# Editing a nanobody against a DUF2203 domain-containing protein

The target was a DUF2203 domain-containing protein from an Acidobacteriota bacterium, possibly a single domain of it.

Target sequence: MDAEPSEPKLFTVQEAQEVVEKIRPMVDRMLRAFSQIREEIESATHEKSLQPGDSEVAQRLESRGVAPRLLKEINGTIQAIQSYGCVVNGPEVGLIDFPCLLGNEIVFLCWKFGEPKIGHWHRIPDGFAGRRALLERDDGAQSVTIVH

Starting nanobody: QVQLVESGGGSVQAGGSLRLSCAASGNTSSIKVMGWFRQGPGKEREGVASIYRQYNQPYYTDSVKGRFTISQDNAKNTIYLQMNSLKPEDTAMYFCAGLVSFTGDPFDASSYDYWGRGTQVTVSS

Predicted complex (target, then binder):
Amino acid sequence: MDAEPSEPKLFTVQEAQEVVEKIRPMVDRMLRAFSQIREEIESATHEKSLQPGDSEVAQRLESRGVAPRLLKEINGTIQAIQSYGCVVNGPEVGLIDFPCLLGNEIVFLCWKFGEPKIGHWHRIPDGFAGRRALLERDDGAQSVTIVH
Amino acid sequence: QVQLVESGGGSVQAGGSLRLSCAASGNTSSIKVMGWFRQGPGKEREGVASIYRQYNQPYYTDSVKGRFTISQDNAKNTIYLQMNSLKPEDTAMYFCAGLVSFTGDPFDASSYDYWGRGTQVTVSS
Repeated sequence: MDAEPSEPKLFTVQEAQEVVEKIRPMVDRMLRAFSQIREEIESATHEKSLQPGDSEVAQRLESRGVAPRLLKEINGTIQAIQSYGCVVNGPEVGLIDFPCLLGNEIVFLCWKFGEPKIGHWHRIPDGFAGRRALLERDDGAQSVTIVH
Repeated sequence: QVQLVESGGGSVQAGGSLRLSCAASGNTSSIKVMGWFRQGPGKEREGVASIYRQYNQPYYTDSVKGRFTISQDNAKNTIYLQMNSLKPEDTAMYFCAGLVSFTGDPFDASSYDYWGRGTQVTVSS
């Protein structure tokens, strides 16, 4: 499908938080699938005294049928999460970004699995390492406002 | 496979303008970021400008802010670099590059997956 791209969904903090609650169990499943792949690599490596990157390890995992199934599950889960309009930028560690408009710039609201709520944002090029905290406003209403 | 082809280079006097084009072909839907890099005589390749295609969101290095403008025409799979107020220091081979990930640094050449062959820009004093 190489038609004109759809306009991206832009999230408010509240909209992104609602999606986090829906996708949290999906991200959990995805991370568990990655953990299972790591365990299979360790098992195959230990059995034959191989290194994790050896081509024989990959061949053994593929012939057992476990790694292809887990990879298919991971890819399907990524697609399902992204169908909400967010971006899975760190699937192995559960990093999810939500496009958000700050002034005239699109930035990412940033959530990592294990965090209780969305609490950070970053400019797209700054990435996770450059994320900044969201601030609550004290204006007589309970709201979260992106500052900086 | 993606192919990037730059055009529009040439020679101009200081203060002049040039507009570079980079046409992308092949499996271009995988490219998230497109950028311009340059390499001057005896210098390392450096980032110039980048654009996040889905968001039409540009970024610039400090040395070109206010003088250069990156833009795109997604219908033609082409990005442009409008270079105004050119200086002799802008003399370089200019390269178009494509990056398939949002997590790469858009000004770090090692982050990029696809490269064009470059087009020469020469600015005389």

The site combined the target's strand residues Val87, Asn89, Pro99, Glu105, Ile106 and Phe108 with Pro8 and Arg123 in loops and Ile124 and Pro125 in a helix. The nanobody met it through CDR2 and CDR3. Numbering runs sequentially along each chain, without an antibody scheme.

All structures and binding outcomes here were predicted by computer, not measured. Each step edited the parent sequence, meaning the best design up to that point.

## Step 1: leucine in place of Tyr52

The binder's Tyr52, in CDR2, rested against the target's Ile124 and Pro125. With leucine there, predicted binding was weaker. Leucine reached only Ile124, while the binder's Tyr59 lost target Glu105 and its Thr103 lost target Asn89, suggesting a disturbance beyond the edited position.

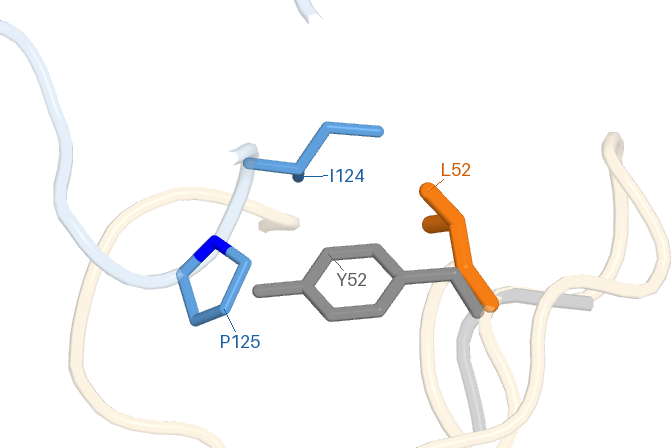
Leucine in place of Tyr52 near Ile124 and Pro125, with the old side chain gray, the new one orange and target residues blue. These views use one predicted model apiece and draw its polar contacts as dashes; the text counts only contacts that most of the models share.

## Step 2: lysine in place of Gln57

Gln57, in CDR2, lay against the target's Glu105 and hydrogen-bonded to the backbone of its Ile106. The lysine variant scored far below the parent sequence and could not be placed reliably. A positive charge near glutamate looks attractive, but lysine cannot both donate and accept hydrogen bonds as an amide can, which may have mattered here.

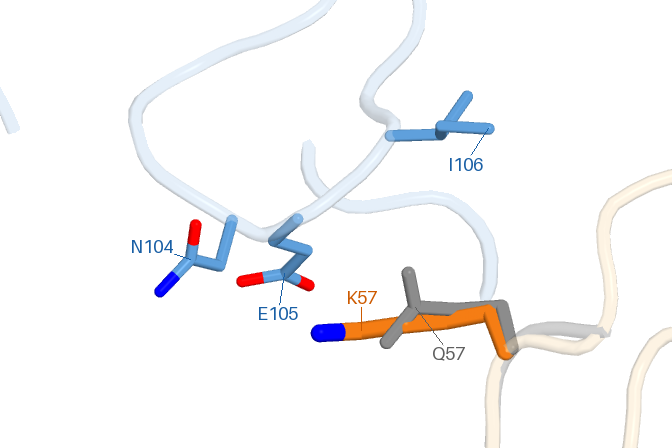
Lysine in place of Gln57, overlaid on the parent's pose near target Glu105 and Ile106.

## Step 3: arginine in place of Gln54

Gln54, also in CDR2, only grazed the target's Pro8. Arginine was expected to help, and the edit was carried forward. It packed against target Glu4 and Pro8 and formed a salt bridge with Glu4, so its length and charge probably suited this acidic N-terminal stretch.

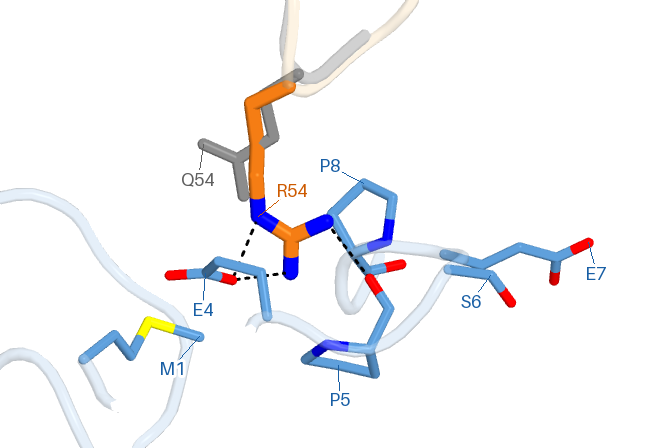
Arginine in place of Gln54 beside target Glu4, Pro5, Glu7 and Pro8.

## Step 4: phenylalanine in place of Tyr52

This edit removed only the hydroxyl from the ring lying on the target's Ile124 and Pro125. Predicted binding was much weaker. Phenylalanine held Ile124 but not Pro125, and binder Thr103 left target Asn89. These small changes did not readily explain so large a drop.

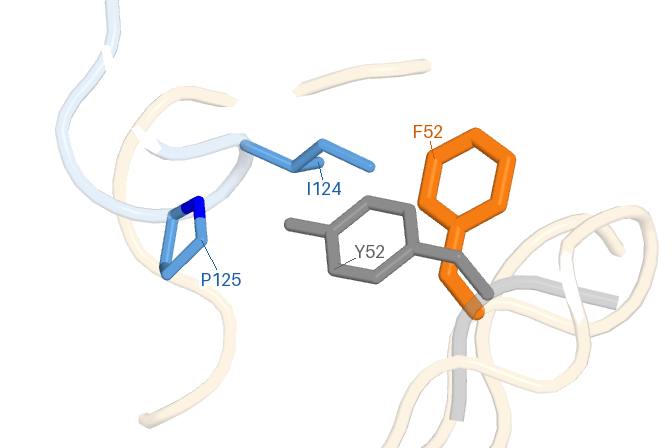
Phenylalanine in place of Tyr52 beside target Ile124 and Pro125.

## Step 5: tryptophan in place of Tyr55

Tyr55, in CDR2, covered a hydrophobic patch formed by the target's Pro8, Pro99, Ile106, Phe108 and Ile124. Tryptophan scored about level with the parent sequence and was not kept. It traded target Ile124 for Val87, while binder Tyr52 lost target Pro125. The patch apparently accepted a larger ring without rewarding it.

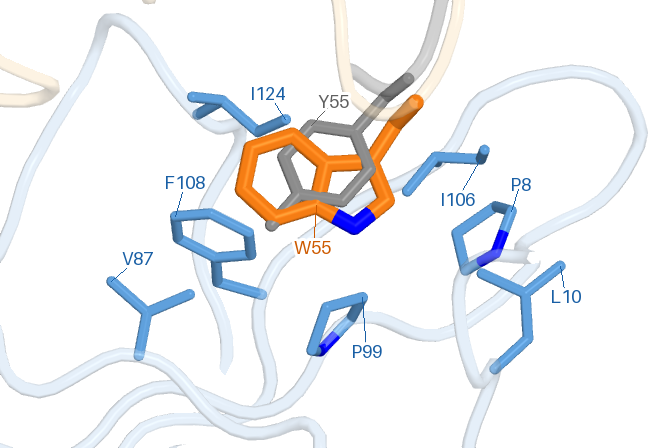
Tryptophan in place of Tyr55 among target Pro8, Val87, Pro99, Ile106, Phe108 and Ile124.

## Step 6: alanine in place of Tyr52

Alanine removed the whole ring that touched the target's Ile124 and Pro125. Predicted binding hardly changed, and tyrosine stayed. Alanine only brushed Ile124, and binder Tyr59 lost target Glu105, but binder Phe102 gained contact with Ile124. That may have compensated; either way, the ring at 52 was not essential in the model.

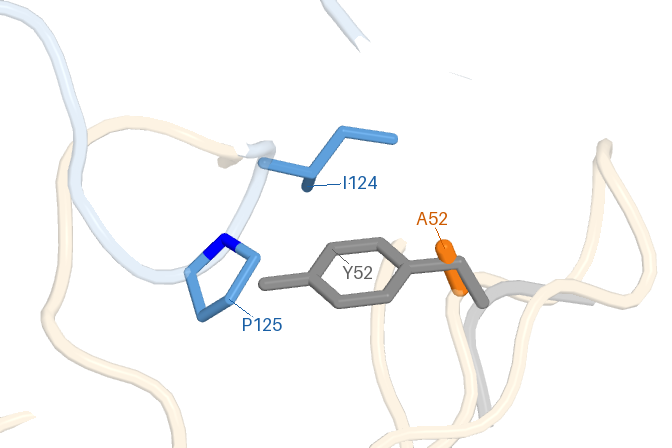
Alanine in place of Tyr52 beside target Ile124 and Pro125.

## Step 7: glutamate in place of Phe102

Phe102, in CDR3, packed against the target's Val87. Glutamate was expected neither to help nor to hurt, and was not adopted. It made no lasting contact. Binder Arg54 and Thr103 lost their packing on target Pro8 and Asn89, respectively, while binder Gln57 gained target Ile124. Phenylalanine had perhaps been contributing little.

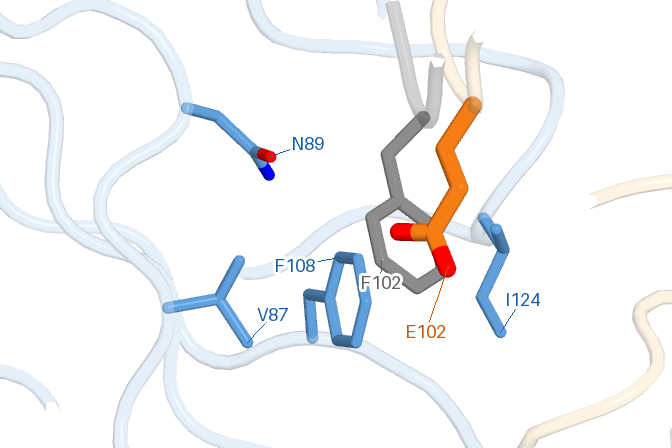
Glutamate in place of Phe102 near target Val87, Asn89, Phe108 and Ile124.

## Step 8: phenylalanine in place of Gln57

An aromatic ring replaced the amide that touched the target's Glu105 and bonded to its Ile106 backbone. Predicted binding fell sharply, and no trustworthy pose emerged. Phenylalanine's side chain cannot make that hydrogen bond, and its bulk may have fitted poorly against the strand.

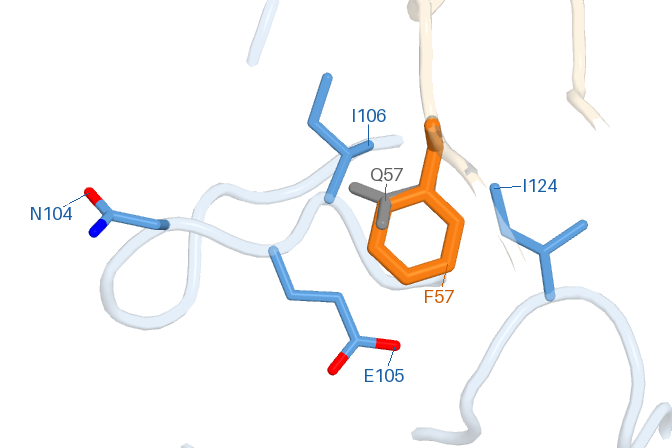
Phenylalanine in place of Gln57, overlaid on the parent's pose near target Glu105 and Ile106.

## Step 9: tyrosine in place of Phe102

This edit added a hydroxyl to the ring resting on the target's Val87. The variant scored above the parent sequence and replaced it. Tyrosine kept Val87, and binder Gln57 gained packing on target Ile106. No new hydrogen bond appeared, so the benefit may have come from slightly better seating.

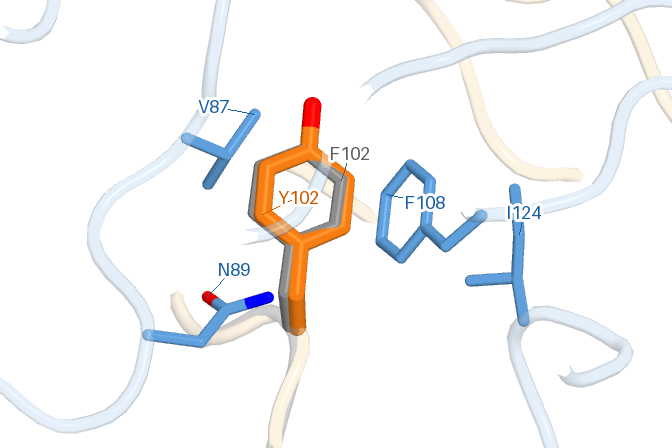
Tyrosine in place of Phe102 near target Val87, Asn89, Phe108 and Ile124.

## Step 10: alanine in place of Pro58

Pro58 sat in CDR2 between Gln57 and Tyr59, with no consistent target contact. Predicted binding was stronger with alanine, which joined the parent sequence. Alanine made no lasting contact either, leaving the gain unexplained by the interface. Removing proline's backbone constraint may have let its neighbours settle more comfortably.

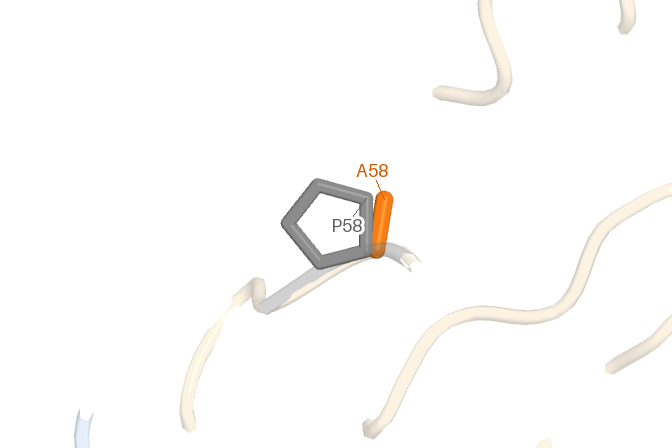
Alanine in place of Pro58, with no target residue close enough to be drawn.

## Step 11: isoleucine in place of Thr103

Thr103, in CDR3, leaned on the target's Asn89. Isoleucine left predicted binding essentially unchanged, so threonine remained. The contact with Asn89 persisted, suggesting that either branched side chain could supply it and that the hydroxyl mattered little.

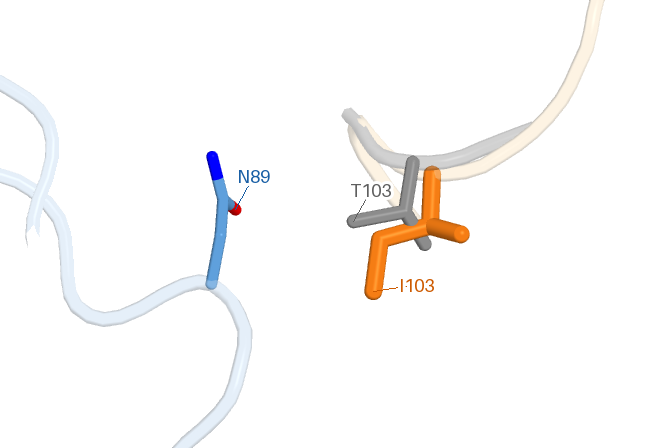
Isoleucine in place of Thr103 beside target Asn89.

## Step 12: leucine in place of Tyr55

Leucine replaced the ring spanning the target's Pro8, Pro99, Ile106, Phe108 and Ile124. The edit was expected to hurt badly, and the model found no convincing placement. Since tryptophan had been tolerated, the patch probably needed a broad aromatic face, which leucine lacks despite being hydrophobic.

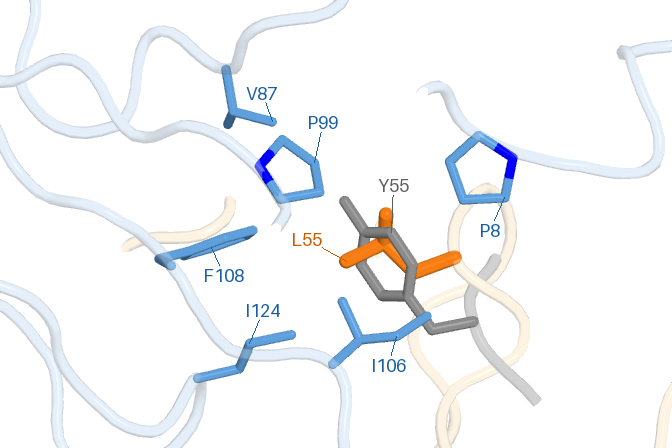
Leucine in place of Tyr55 near target Pro8, Pro99, Ile106, Phe108 and Ile124.

## Step 13: valine in place of Tyr59

Tyr59, in CDR2, hydrogen-bonded to the target's Glu105 and packed against that residue, Arg123 and Pro125. Valine scored below the parent sequence. It made no stable contact, probably for lack of reach, and binder Tyr52, Gln57 and Thr103 lost target Pro125, Glu105 and Asn89, respectively. Binder Tyr102 gained target Ile124, and binder Gly104 formed a backbone hydrogen bond with target Pro125, but these apparently did not compensate.

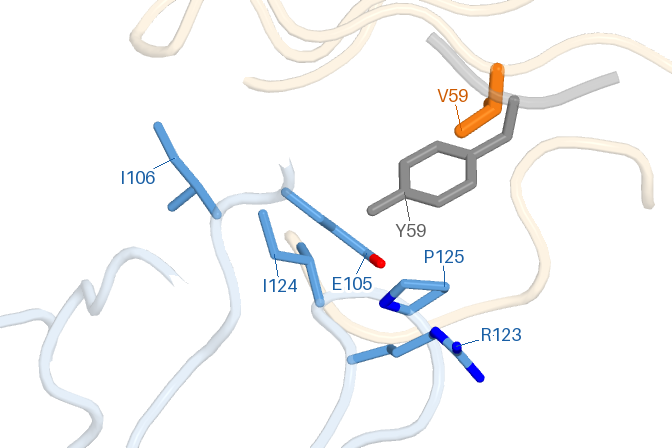
Valine in place of Tyr59 near target Glu105, Arg123 and Pro125.

## Step 14: tryptophan in place of Tyr52

A larger ring replaced the one on the target's Ile124 and Pro125. Predicted binding was far weaker. Tryptophan kept Ile124 and exchanged Pro125 for target Phe108. Alanine had lost Pro125 without penalty, so awkward bulk was a likelier cause than that loss alone.

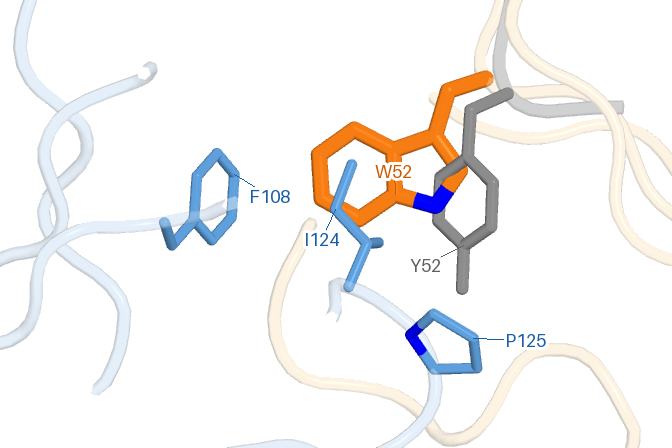
Tryptophan in place of Tyr52 near target Phe108, Ile124 and Pro125.

## Step 15: arginine in place of Gln57

Gln57 now packed against both Glu105 and Ile106 of the target, still bonding to the latter's backbone. Arginine scored far below the parent sequence, with no dependable pose. Taken with lysine and phenylalanine, this suggested that glutamine's size and neutral amide mattered more than a charge opposite Glu105.

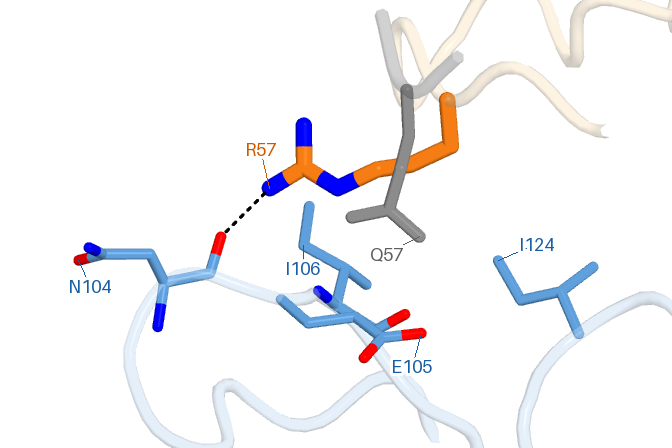
Arginine in place of Gln57, overlaid on the parent's pose near target Glu105 and Ile106.

## Step 16: tryptophan in place of Tyr102

In this parent sequence, Tyr102 touched the target's Val87, Asn89 and Phe108. Tryptophan was expected to hurt considerably. The nanobody shifted, and the new ring only skimmed target Val87, Asn89 and Ile124. Binder Gln57 lost its packing on target Ile106, and binder Thr103 left target Asn89. Because glutamate had been tolerated, excess bulk seemed the likely problem.

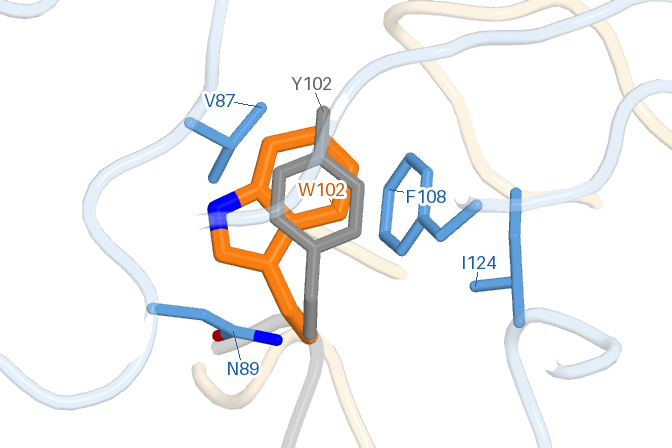
Tryptophan in place of Tyr102 near target Val87, Asn89, Phe108 and Ile124.

## Step 17: aspartate in place of Tyr52

Aspartate put a short, charged side chain where tyrosine met the target's Ile124 and Pro125. Predicted binding dropped steeply. The pose moved, aspartate scarcely reached Ile124, and binder Tyr102 picked up that residue. As alanine had been neutral, the cost probably came from charge beside a nonpolar surface more than from small size.

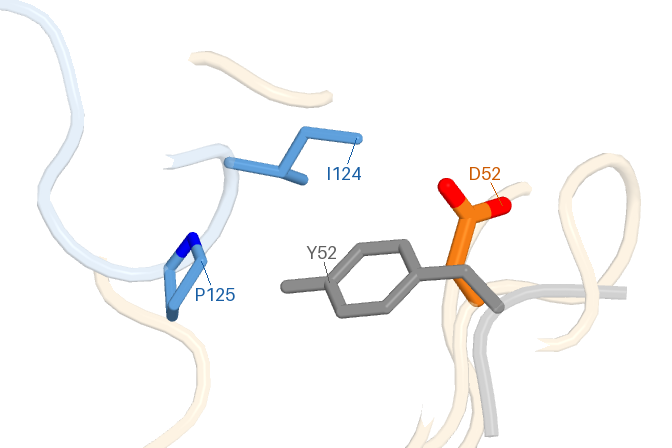
Aspartate in place of Tyr52 beside target Ile124 and Pro125.

## Step 18: leucine in place of Pro106

The binder's Pro106, in CDR3, lay against the target's Pro125. The leucine variant scored below the parent sequence. Leucine kept that contact, while binder Tyr102 gained target Ile124 and binder Thr103 lost target Asn89. Proline may have helped by holding the loop's shape.

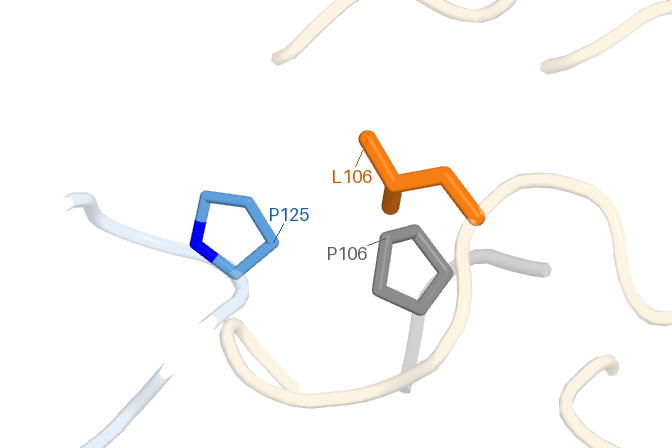
Leucine in place of Pro106 beside target Pro125.

## The final design

The best design carried arginine in place of Gln54, alanine in place of Pro58 and tyrosine in place of Phe102. It scored far above the start, with a confidently predicted interface.

Final sequence: QVQLVESGGGSVQAGGSLRLSCAASGNTSSIKVMGWFRQGPGKEREGVASIYRRYNQAYYTDSVKGRFTISQDNAKNTIYLQMNSLKPEDTAMYFCAGLVSYTGDPFDASSYDYWGRGTQVTVSS

In this model, binder Arg54 packed on target Pro8 and hydrogen-bonded to the backbone of target Pro5. The salt bridge to target Glu4 came instead from Lys32 in CDR1, so the pairing seen in step 3 was not fixed.

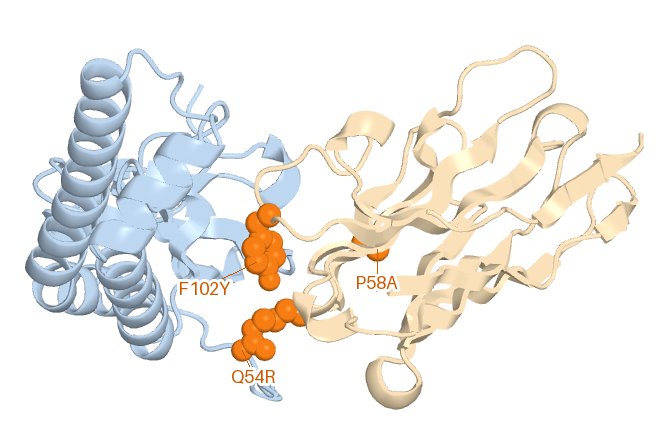
The final complex, with the target pale blue, the binder pale orange and side chains that differ from the start as orange spheres.

## What this target wants from a binder

The predictions favored an interface carried by CDR2: a large aromatic at 55 over the target's hydrophobic patch, glutamine at 57 against the backbone of target Ile106, and tyrosine at 59 reaching target Glu105. Arginine at 54 suited the acidic N-terminus, and alanine was preferred to proline at 58. Position 52 accepted tyrosine or alanine, a pattern that no simple size rule explained.

In CDR3, the predictions favored tyrosine at 102 against target Val87 and proline at 106 against target Pro125, while 103 took threonine or isoleucine equally well.

The edits most expected to hurt were lysine, arginine or phenylalanine at 57, leucine at 55, tryptophan at 102, and phenylalanine, tryptophan or aspartate at 52. Leucine at 52 or 106 and valine at 59 carried smaller predicted costs and were also best avoided.